Interviewer: What surface does this nanobody cover on its target, an MI domain-containing protein from Rotaria sordida?

Designer: A largely hydrophobic patch of helices and adjoining loops, with charged residues around it. The structures and outcomes all come from computer prediction, and no experiment confirms them.

Interviewer: The target sequence is: MIHLGKTISTNTDPEQCAFKLLQMDLNPQQEMELCQMIMDICVQRRTYEAFFGLLSQALCVFKKEYVQYFEKLIQVQYKTGHGLENVKLRSAAKLFTHLLVTNTMSWAALDHIPIAEEDKTSTSAKFLKMLLSEVIQHLSEPHEIIL

The starting nanobody is: QVQLVESGGGLVQAGGSLRLSCAASGRTSGILMMGWFRQAQGKEREFVATIIIANSRTYYTNSVKGRFTISRDDATNTVYLQMNSLKPEDTAIYYCAAFVLLDGSDYNPDDFDFYWGQGTQVTVSS

A model of the two together, with the target as the first chain:
Amino acid sequence: MIHLGKTISTNTDPEQCAFKLLQMDLNPQQEMELCQMIMDICVQRRTYEAFFGLLSQALCVFKKEYVQYFEKLIQVQYKTGHGLENVKLRSAAKLFTHLLVTNTMSWAALDHIPIAEEDKTSTSAKFLKMLLSEVIQHLSEPHEIIL
Amino acid sequence: QVQLVESGGGLVQAGGSLRLSCAASGRTSGILMMGWFRQAQGKEREFVATIIIANSRTYYTNSVKGRFTISRDDATNTVYLQMNSLKPEDTAIYYCAAFVLLDGSDYNPDDFDFYWGQGTQVTVSS
């Protein structure tokens, strides 16, 4: 686990980092723990770094089984993610936004959203609002200006 | 501030088609996304389809891809869900939803809210 965290923290190229991580012959439990570690490192940064979305995408492209781990992470964030500061919650939302808008993760991952009347002010509702606002902002950016 | 009224629910045989409508009224200029959720008896409410108002991009849950189509009429602030090849497992109350930017400008979660319709029953008989 310390070796996984060091590999993530010392690599600047997401695809090279994903390739190195996949060579470590992880079992499924360790693969799920890796995805959680990527999220944990991502949200601890001062601001969101695109490296984490790109790394997550590269893992899913190289090995499709990783898609289900990230789909589980977003559902865990709905149900158990209360207590995160807004900055950390926004960084998590930015990572998942990358996976959604690139079609790496299915929008079916948003199934079972508890946005009933009793849940409107819950942590899951707060996260969903943050996620959808990031999706909207991402899709509204002028791509030619950036290039 | 936004009011959503669904219509078009009813009873239909398996393999049949139905078209749901959702008319938005009130402060509609802040609507960013509209969509459909459904709730079968004894189950949690689940995502079905959404459309992003600014660019008309659409997204669907896997179980409805290729069968359901969400569309929008800008002139009437109405969103439609065309449901084809209906199955008994599509039986549910269908809720229209809108994701709305309130008068905030700092992209805080409190600057956004969800609005729901009262729902329309869809029943697919075998």

Numbering runs sequentially along each chain, with no antibody scheme. Each mutant is built on the incumbent, the best design so far. What about phenylalanine in place of Tyr59, with leucine in place of Phe112?

Designer: The binder's Tyr59, in CDR2, rests on target Trp107, and its Phe112, in CDR3, on target Ser133. The pair is predicted to strengthen binding and becomes the incumbent. Phe59 also reaches target Leu139, while Leu112 meets target Lys129 and makes a backbone hydrogen bond to it. Shedding a hydroxyl may suit that greasy spot, but either mutation could be responsible.

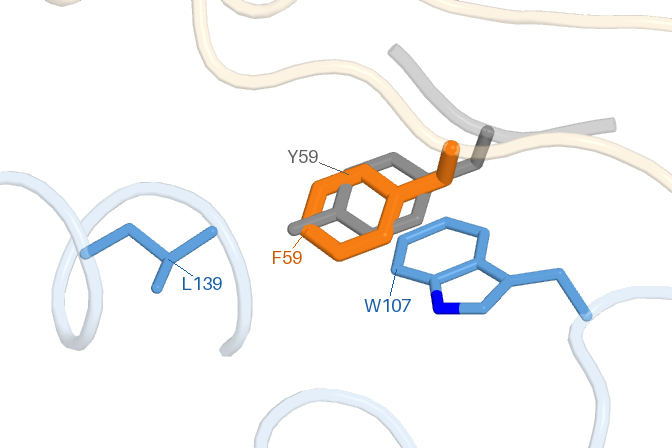
Phenylalanine in place of Tyr59 beside Trp107 and Leu139, with the old side chain gray, the new one orange and target residues blue. Each close-up shows one of several predicted models, with close polar atoms joined by dashes; a bond that most other predictions lack is treated as absent in the text.

Interviewer: And tyrosine in place of Phe59, with isoleucine in place of Phe114?

Designer: Phe59 touches target Trp107 and Leu139, and Phe114, in CDR3, lies against target Leu128, Lys129 and Leu132. This mutant is predicted to bind much more weakly. Tyr59 keeps both partners, but Ile114 only grazes the target, so I suspect it is too short.

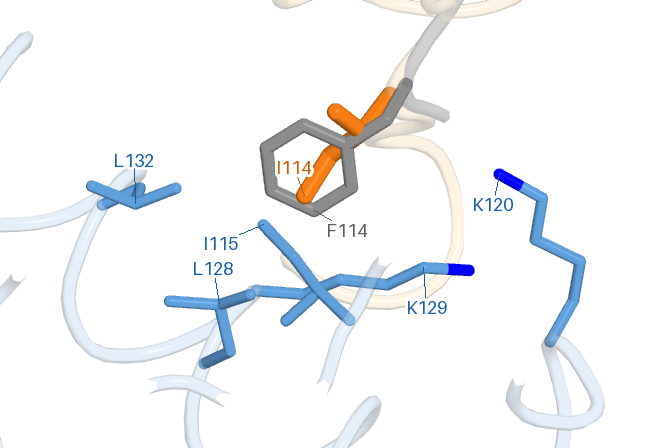
Isoleucine in place of Phe114, near target Leu128, Lys129 and Leu132.

Interviewer: Glycine in place of Pro109, plus aspartate in place of Phe114?

Designer: Pro109, in CDR3, contacts target Lys126 and Met130, and Phe114 sits by the target's leucines. The result is far inferior by the score, with no reliable placement for the binder. Glycine may loosen the loop, and aspartate would bring charge to a hydrophobic surface.

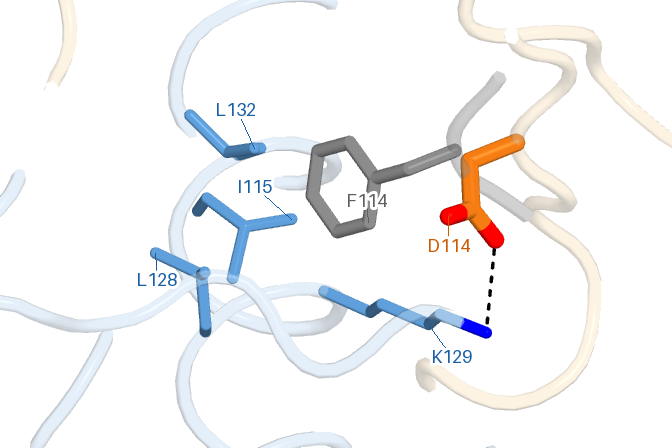
Aspartate in place of Phe114, near target Ile115, Leu128 and Leu132.

Interviewer: What does glycine in place of Phe99 do alone?

Designer: That CDR3 ring spans target Lys129, Leu132 and Ile136. Removing it is predicted to weaken binding sharply. The complex becomes uncertain, perhaps because glycine leaves a cavity or makes the loop too flexible.

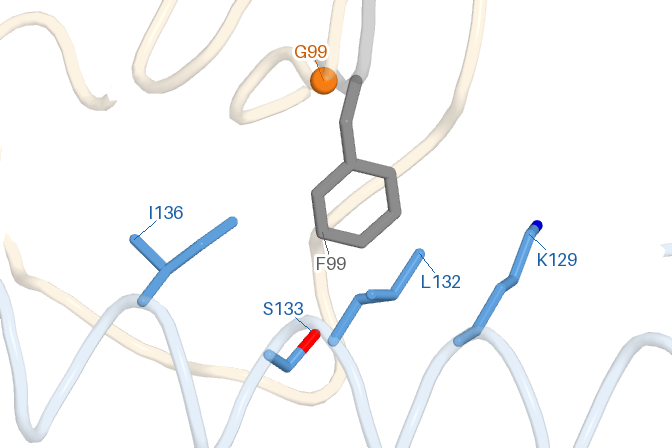
Glycine in place of Phe99, facing target Lys129, Leu132 and Ile136.

Interviewer: And leucine in place of Phe99?

Designer: Starting from those same contacts, predicted binding is essentially unchanged, and the incumbent stays. Leu99 touches only target Leu132, which suggests that hydrophobic bulk there is enough without a ring.

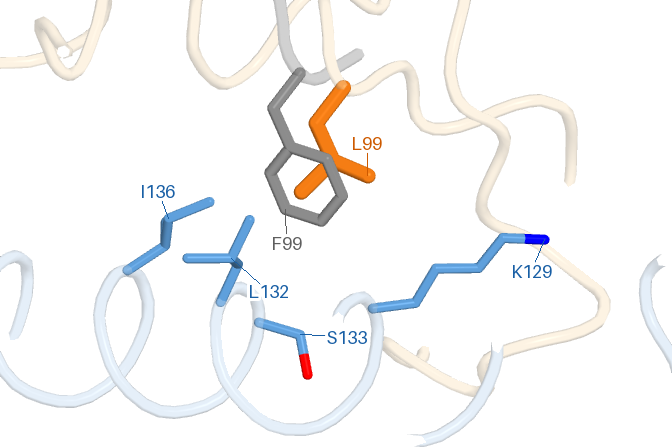
Leucine in place of Phe99, facing target Lys129, Leu132 and Ile136.

Interviewer: Histidine in place of Phe99, with methionine in place of Phe114?

Designer: Both phenylalanines lean on target Lys129 and Leu132. Replacing them is predicted to weaken binding greatly, and no dependable arrangement emerges. Histidine is more polar and methionine more flexible, so either might fit this patch poorly.

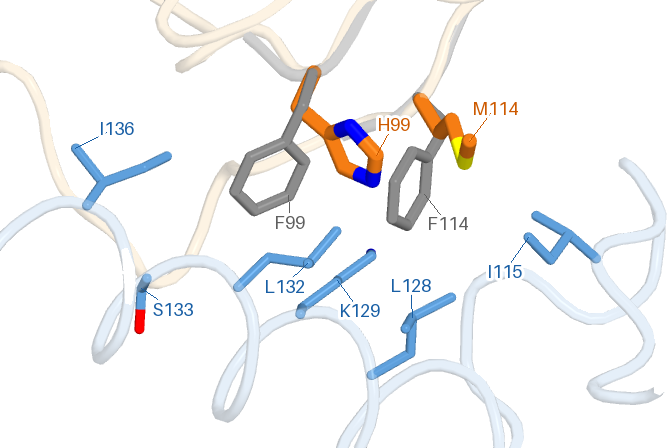
Histidine in place of Phe99 and methionine in place of Phe114, overlaid on the incumbent's pose near target Leu128, Leu132 and Ile136.

Interviewer: How about tryptophan in place of Leu32 and phenylalanine in place of Pro109?

Designer: Leu32, in CDR1, touches target Ile136, and Pro109 meets target Lys126 and Met130. By the score, this mutant is far inferior. Its position on the target is unresolved, so crowding by the larger rings is only a guess.

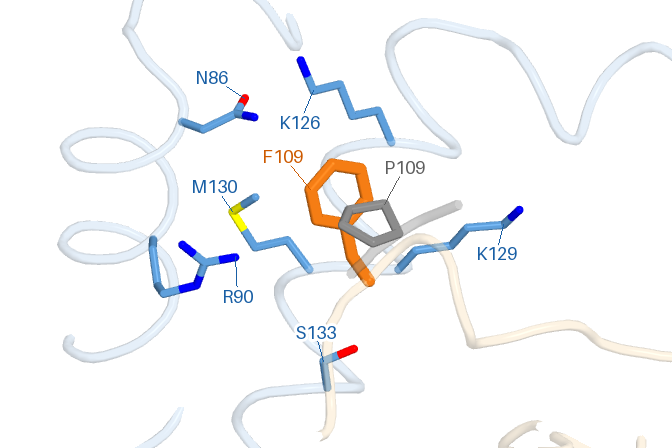
Phenylalanine in place of Pro109, near target Lys126, Lys129 and Met130.

Interviewer: Serine in place of Met33, with valine in place of Phe114?

Designer: Met33, in CDR1, covers target Leu132 and Ile136, and Phe114 shares Leu132 with it. Much weaker binding is predicted, without a trustworthy pose. Both replacements are smaller and probably leave that leucine poorly covered.

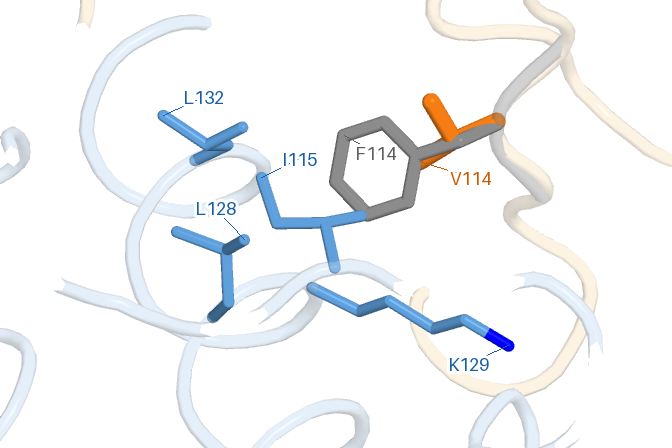
Valine in place of Phe114, overlaid on the incumbent's pose near target Leu128 and Leu132.

Interviewer: Isoleucine in place of Ala54, with leucine in place of Tyr107?

Designer: Ala54, in CDR2, brushes target Ser140, while the binder's Tyr107, in CDR3, lies on target Ser133 and Gln137. The mutant is predicted to bind more tightly and takes over as incumbent. Ile54 still only brushes Ser140, but Leu107 adds target Ile136. Elsewhere, Phe114 gains target Ile113, and the binder's Glu46 no longer sits near the like-charged target Asp111. Better hydrophobic packing may explain the gain, though neither mutation is isolated.

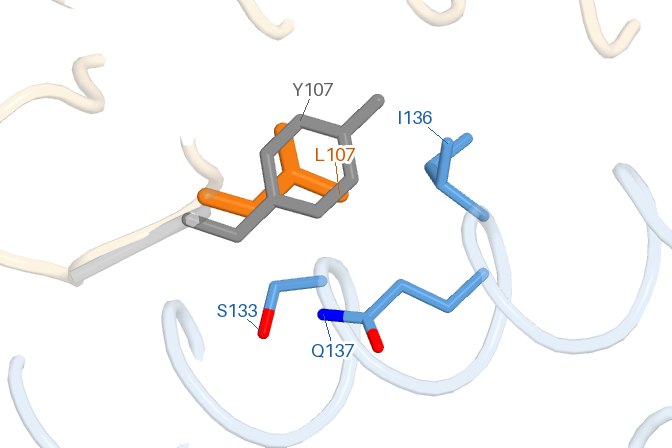
Leucine in place of Tyr107, beside target Ser133, Ile136 and Gln137.

Interviewer: Glutamate in place of Thr50, with threonine in place of Phe114?

Designer: Thr50, in CDR2, touches target Trp107. Phe114 now contacts target Ile113, Pro114, Leu128, Lys129 and Leu132, with a backbone hydrogen bond to target Lys120. The pair is predicted to weaken binding severely, leaving the docking uncertain. Both mutations bring more polar groups to nonpolar surfaces, which is plausibly costly.

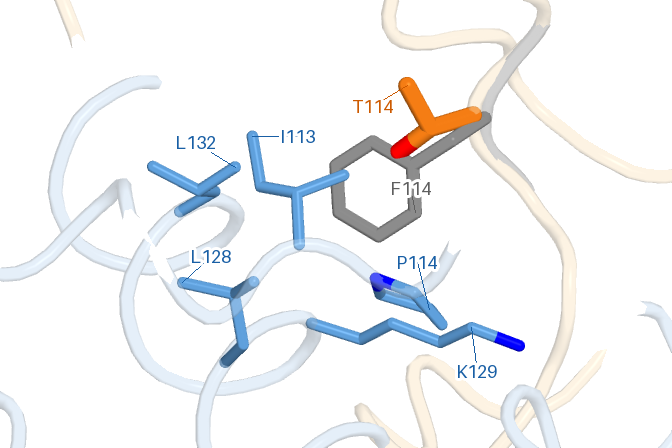
Threonine in place of Phe114, overlaid on the incumbent's pose near target Ile113, Leu128 and Leu132.

Interviewer: Glutamate in place of Met33, with tryptophan in place of Phe114?

Designer: Met33 lies over target Leu132 and Ile136, with Phe114 in its hydrophobic site nearby. This one is far inferior by the score, and the binder finds no convincing position. Burying a charge could be the trouble, as could fitting a larger ring.

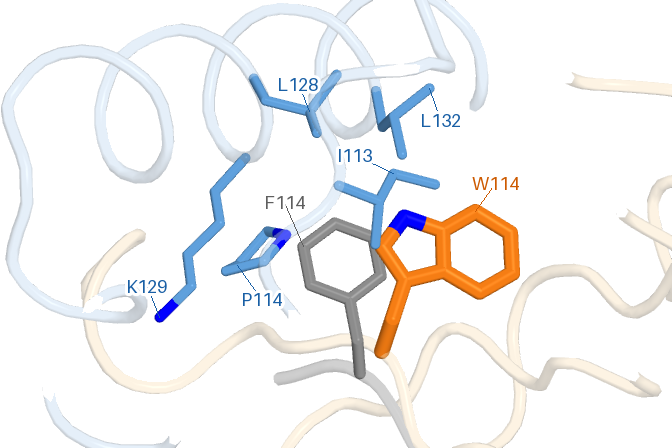
Tryptophan in place of Phe114, overlaid on the incumbent's pose near target Ile113, Leu128 and Leu132.

Interviewer: What about phenylalanine in place of Ile52 alone?

Designer: Ile52, in CDR2, touches target Leu139. The mutant is superior by the score and becomes the incumbent. Phe52 keeps Leu139 and extends to target Trp107, Val135 and Ile136, while the binder's Ile54 settles against target Leu139 and Ser140. The ring appears to fill a hollow between helices, outweighing some contacts lost elsewhere.

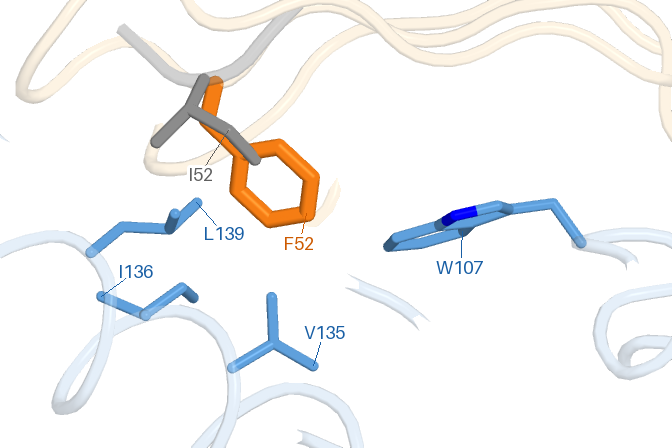
Phenylalanine in place of Ile52, among target Trp107, Val135, Ile136 and Leu139.

Interviewer: On this background, what of tyrosine in place of Phe59 with isoleucine in place of Phe114?

Designer: Phe59 now touches target Val101 and Trp107, and Phe114 touches target Ile113, Leu128 and Leu132. Again the pair is predicted to bind far more weakly. Tyr59 keeps only Trp107, and Ile114 scarcely reaches Leu128. The binder's Asn55 and Arg57 also lose hydrogen bonds to the target backbone, so the damage seems to spread.

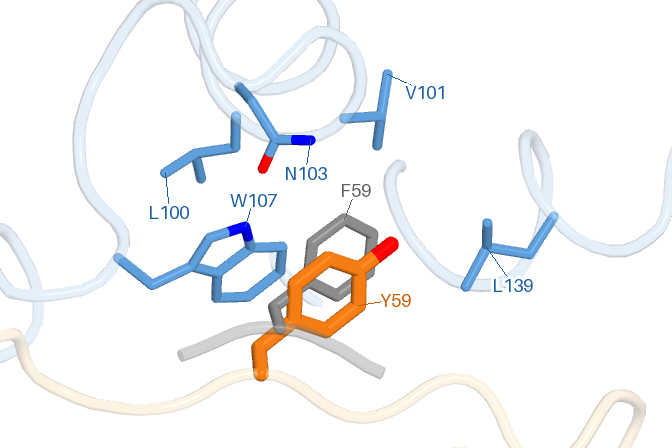
Tyrosine in place of Phe59, near target Val101, Trp107 and Leu139.

Interviewer: Proline in place of Arg57, with tyrosine in place of Phe59?

Designer: Arg57, in CDR2, hydrogen-bonds to the backbone of target Val101 and forms a salt bridge with target Glu144. Phe59 touches Val101 and Trp107. These mutations are predicted to weaken binding. Pro57 rests on target Leu139 but can make neither polar link, and Tyr59 loses Val101. Either loss could matter.

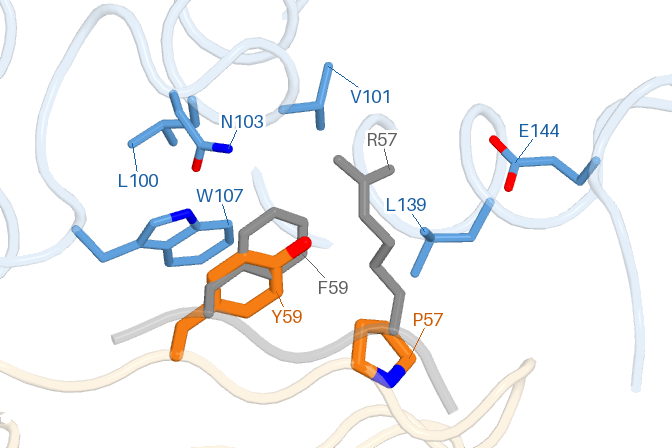
Proline in place of Arg57 and tyrosine in place of Phe59, near target Val101, Trp107, Leu139 and Glu144.

Interviewer: Tyrosine in place of Pro109, with tryptophan in place of Phe114?

Designer: Pro109 contacts target Met130, and Phe114 target Ile113, Leu128 and Leu132. The mutant is inferior by the score. Tyr109 adds target Lys126 and Lys129, but Trp114, despite a backbone hydrogen bond to target Lys120, loses Ile113 and Leu132. Tryptophan evidently can be accommodated, yet seems to fit less well than phenylalanine.

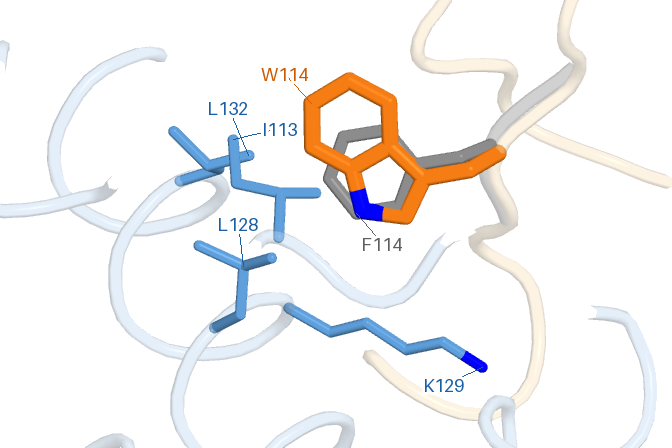
Tryptophan in place of Phe114, near target Ile113, Leu128 and Leu132.

Interviewer: Proline in place of Arg57, with leucine in place of Phe99?

Designer: Arg57 links to target Val101 and Glu144, and Phe99 spans target Lys129, Leu132 and Ile136. Weaker binding is predicted. Pro57 touches only Leu139, and Leu99 only Leu132. Since Leu99 is neutral in an earlier design, losing the arginine is the likelier cause.

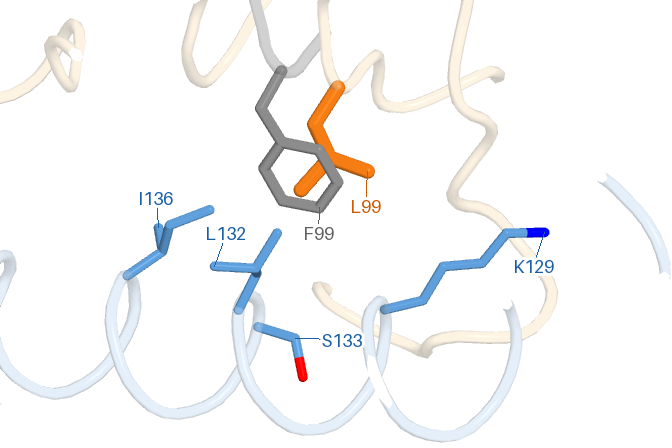
Leucine in place of Phe99, beside target Lys129, Leu132 and Ile136.

Interviewer: Aspartate in place of Asn108, with isoleucine in place of Phe114?

Designer: Asn108, in CDR3, has no stable contact, while Phe114 meets target Ile113, Leu128 and Leu132. This mutant is predicted to bind much more weakly. Asp108 stays clear of the target, Ile114 only skims it, and the binder's Phe99 loses target Lys129 and Ile136. That points toward Ile114, although the added charge could contribute.

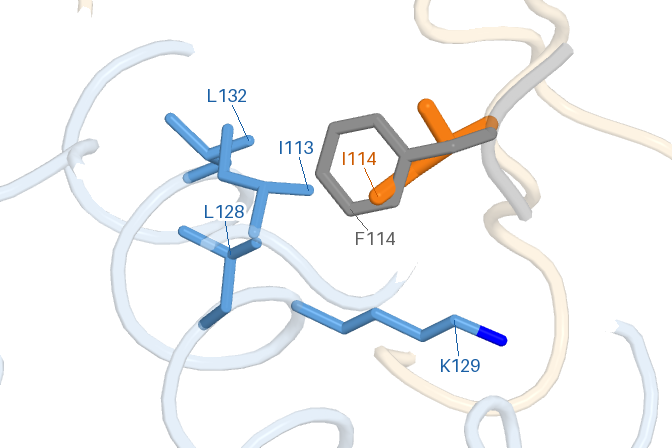
Isoleucine in place of Phe114, near target Ile113, Leu128 and Leu132.

Interviewer: Which design comes out best overall?

Designer: The incumbent carrying Phe52, Ile54, Phe59, Leu107 and Leu112. It is far superior to the start by the score, though its predicted interface is only moderately confident.

Its sequence is: QVQLVESGGGLVQAGGSLRLSCAASGRTSGILMMGWFRQAQGKEREFVATIFIINSRTFYTNSVKGRFTISRDDATNTVYLQMNSLKPEDTAIYYCAAFVLLDGSDLNPDDLDFYWGQGTQVTVSS

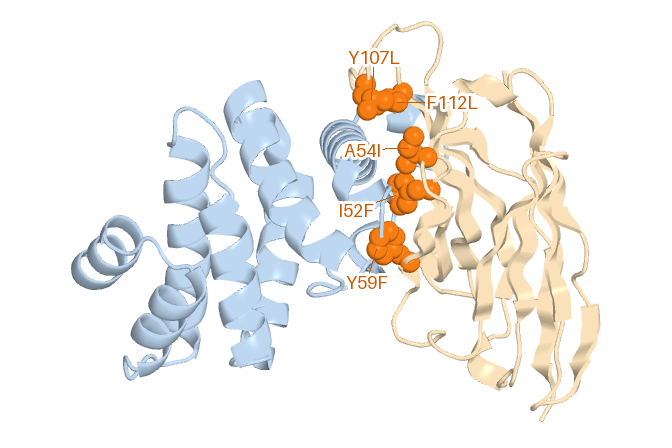
The final complex, with the target pale blue, the binder pale orange and side chains that differ from the start as orange spheres.

Interviewer: So what does this target want from a binder?

Designer: The predictions favor hydrophobic side chains matched to the space available. The clearest gain is the binder's Phe52, among target Trp107, Val135, Ile136 and Leu139. Binder position 99 wants a substantial nonpolar residue, phenylalanine or leucine, against target Leu132. Phenylalanine is favored at binder position 114, by target Ile113, Leu128 and Leu132: every mutant replacing it fares worse, though each carries another mutation too.

The binder's Ile54, Phe59, Leu107 and Leu112 are favored, but on evidence from pairs. At the edge, its Arg57 seems worth keeping for the links to target Val101 and Glu144. The predictions argue against glycine at binder position 99 and, more tentatively, against replacing Pro109 or putting small, polar or charged residues where the binder's Met33, Thr50 and Phe114 meet the hydrophobic patch.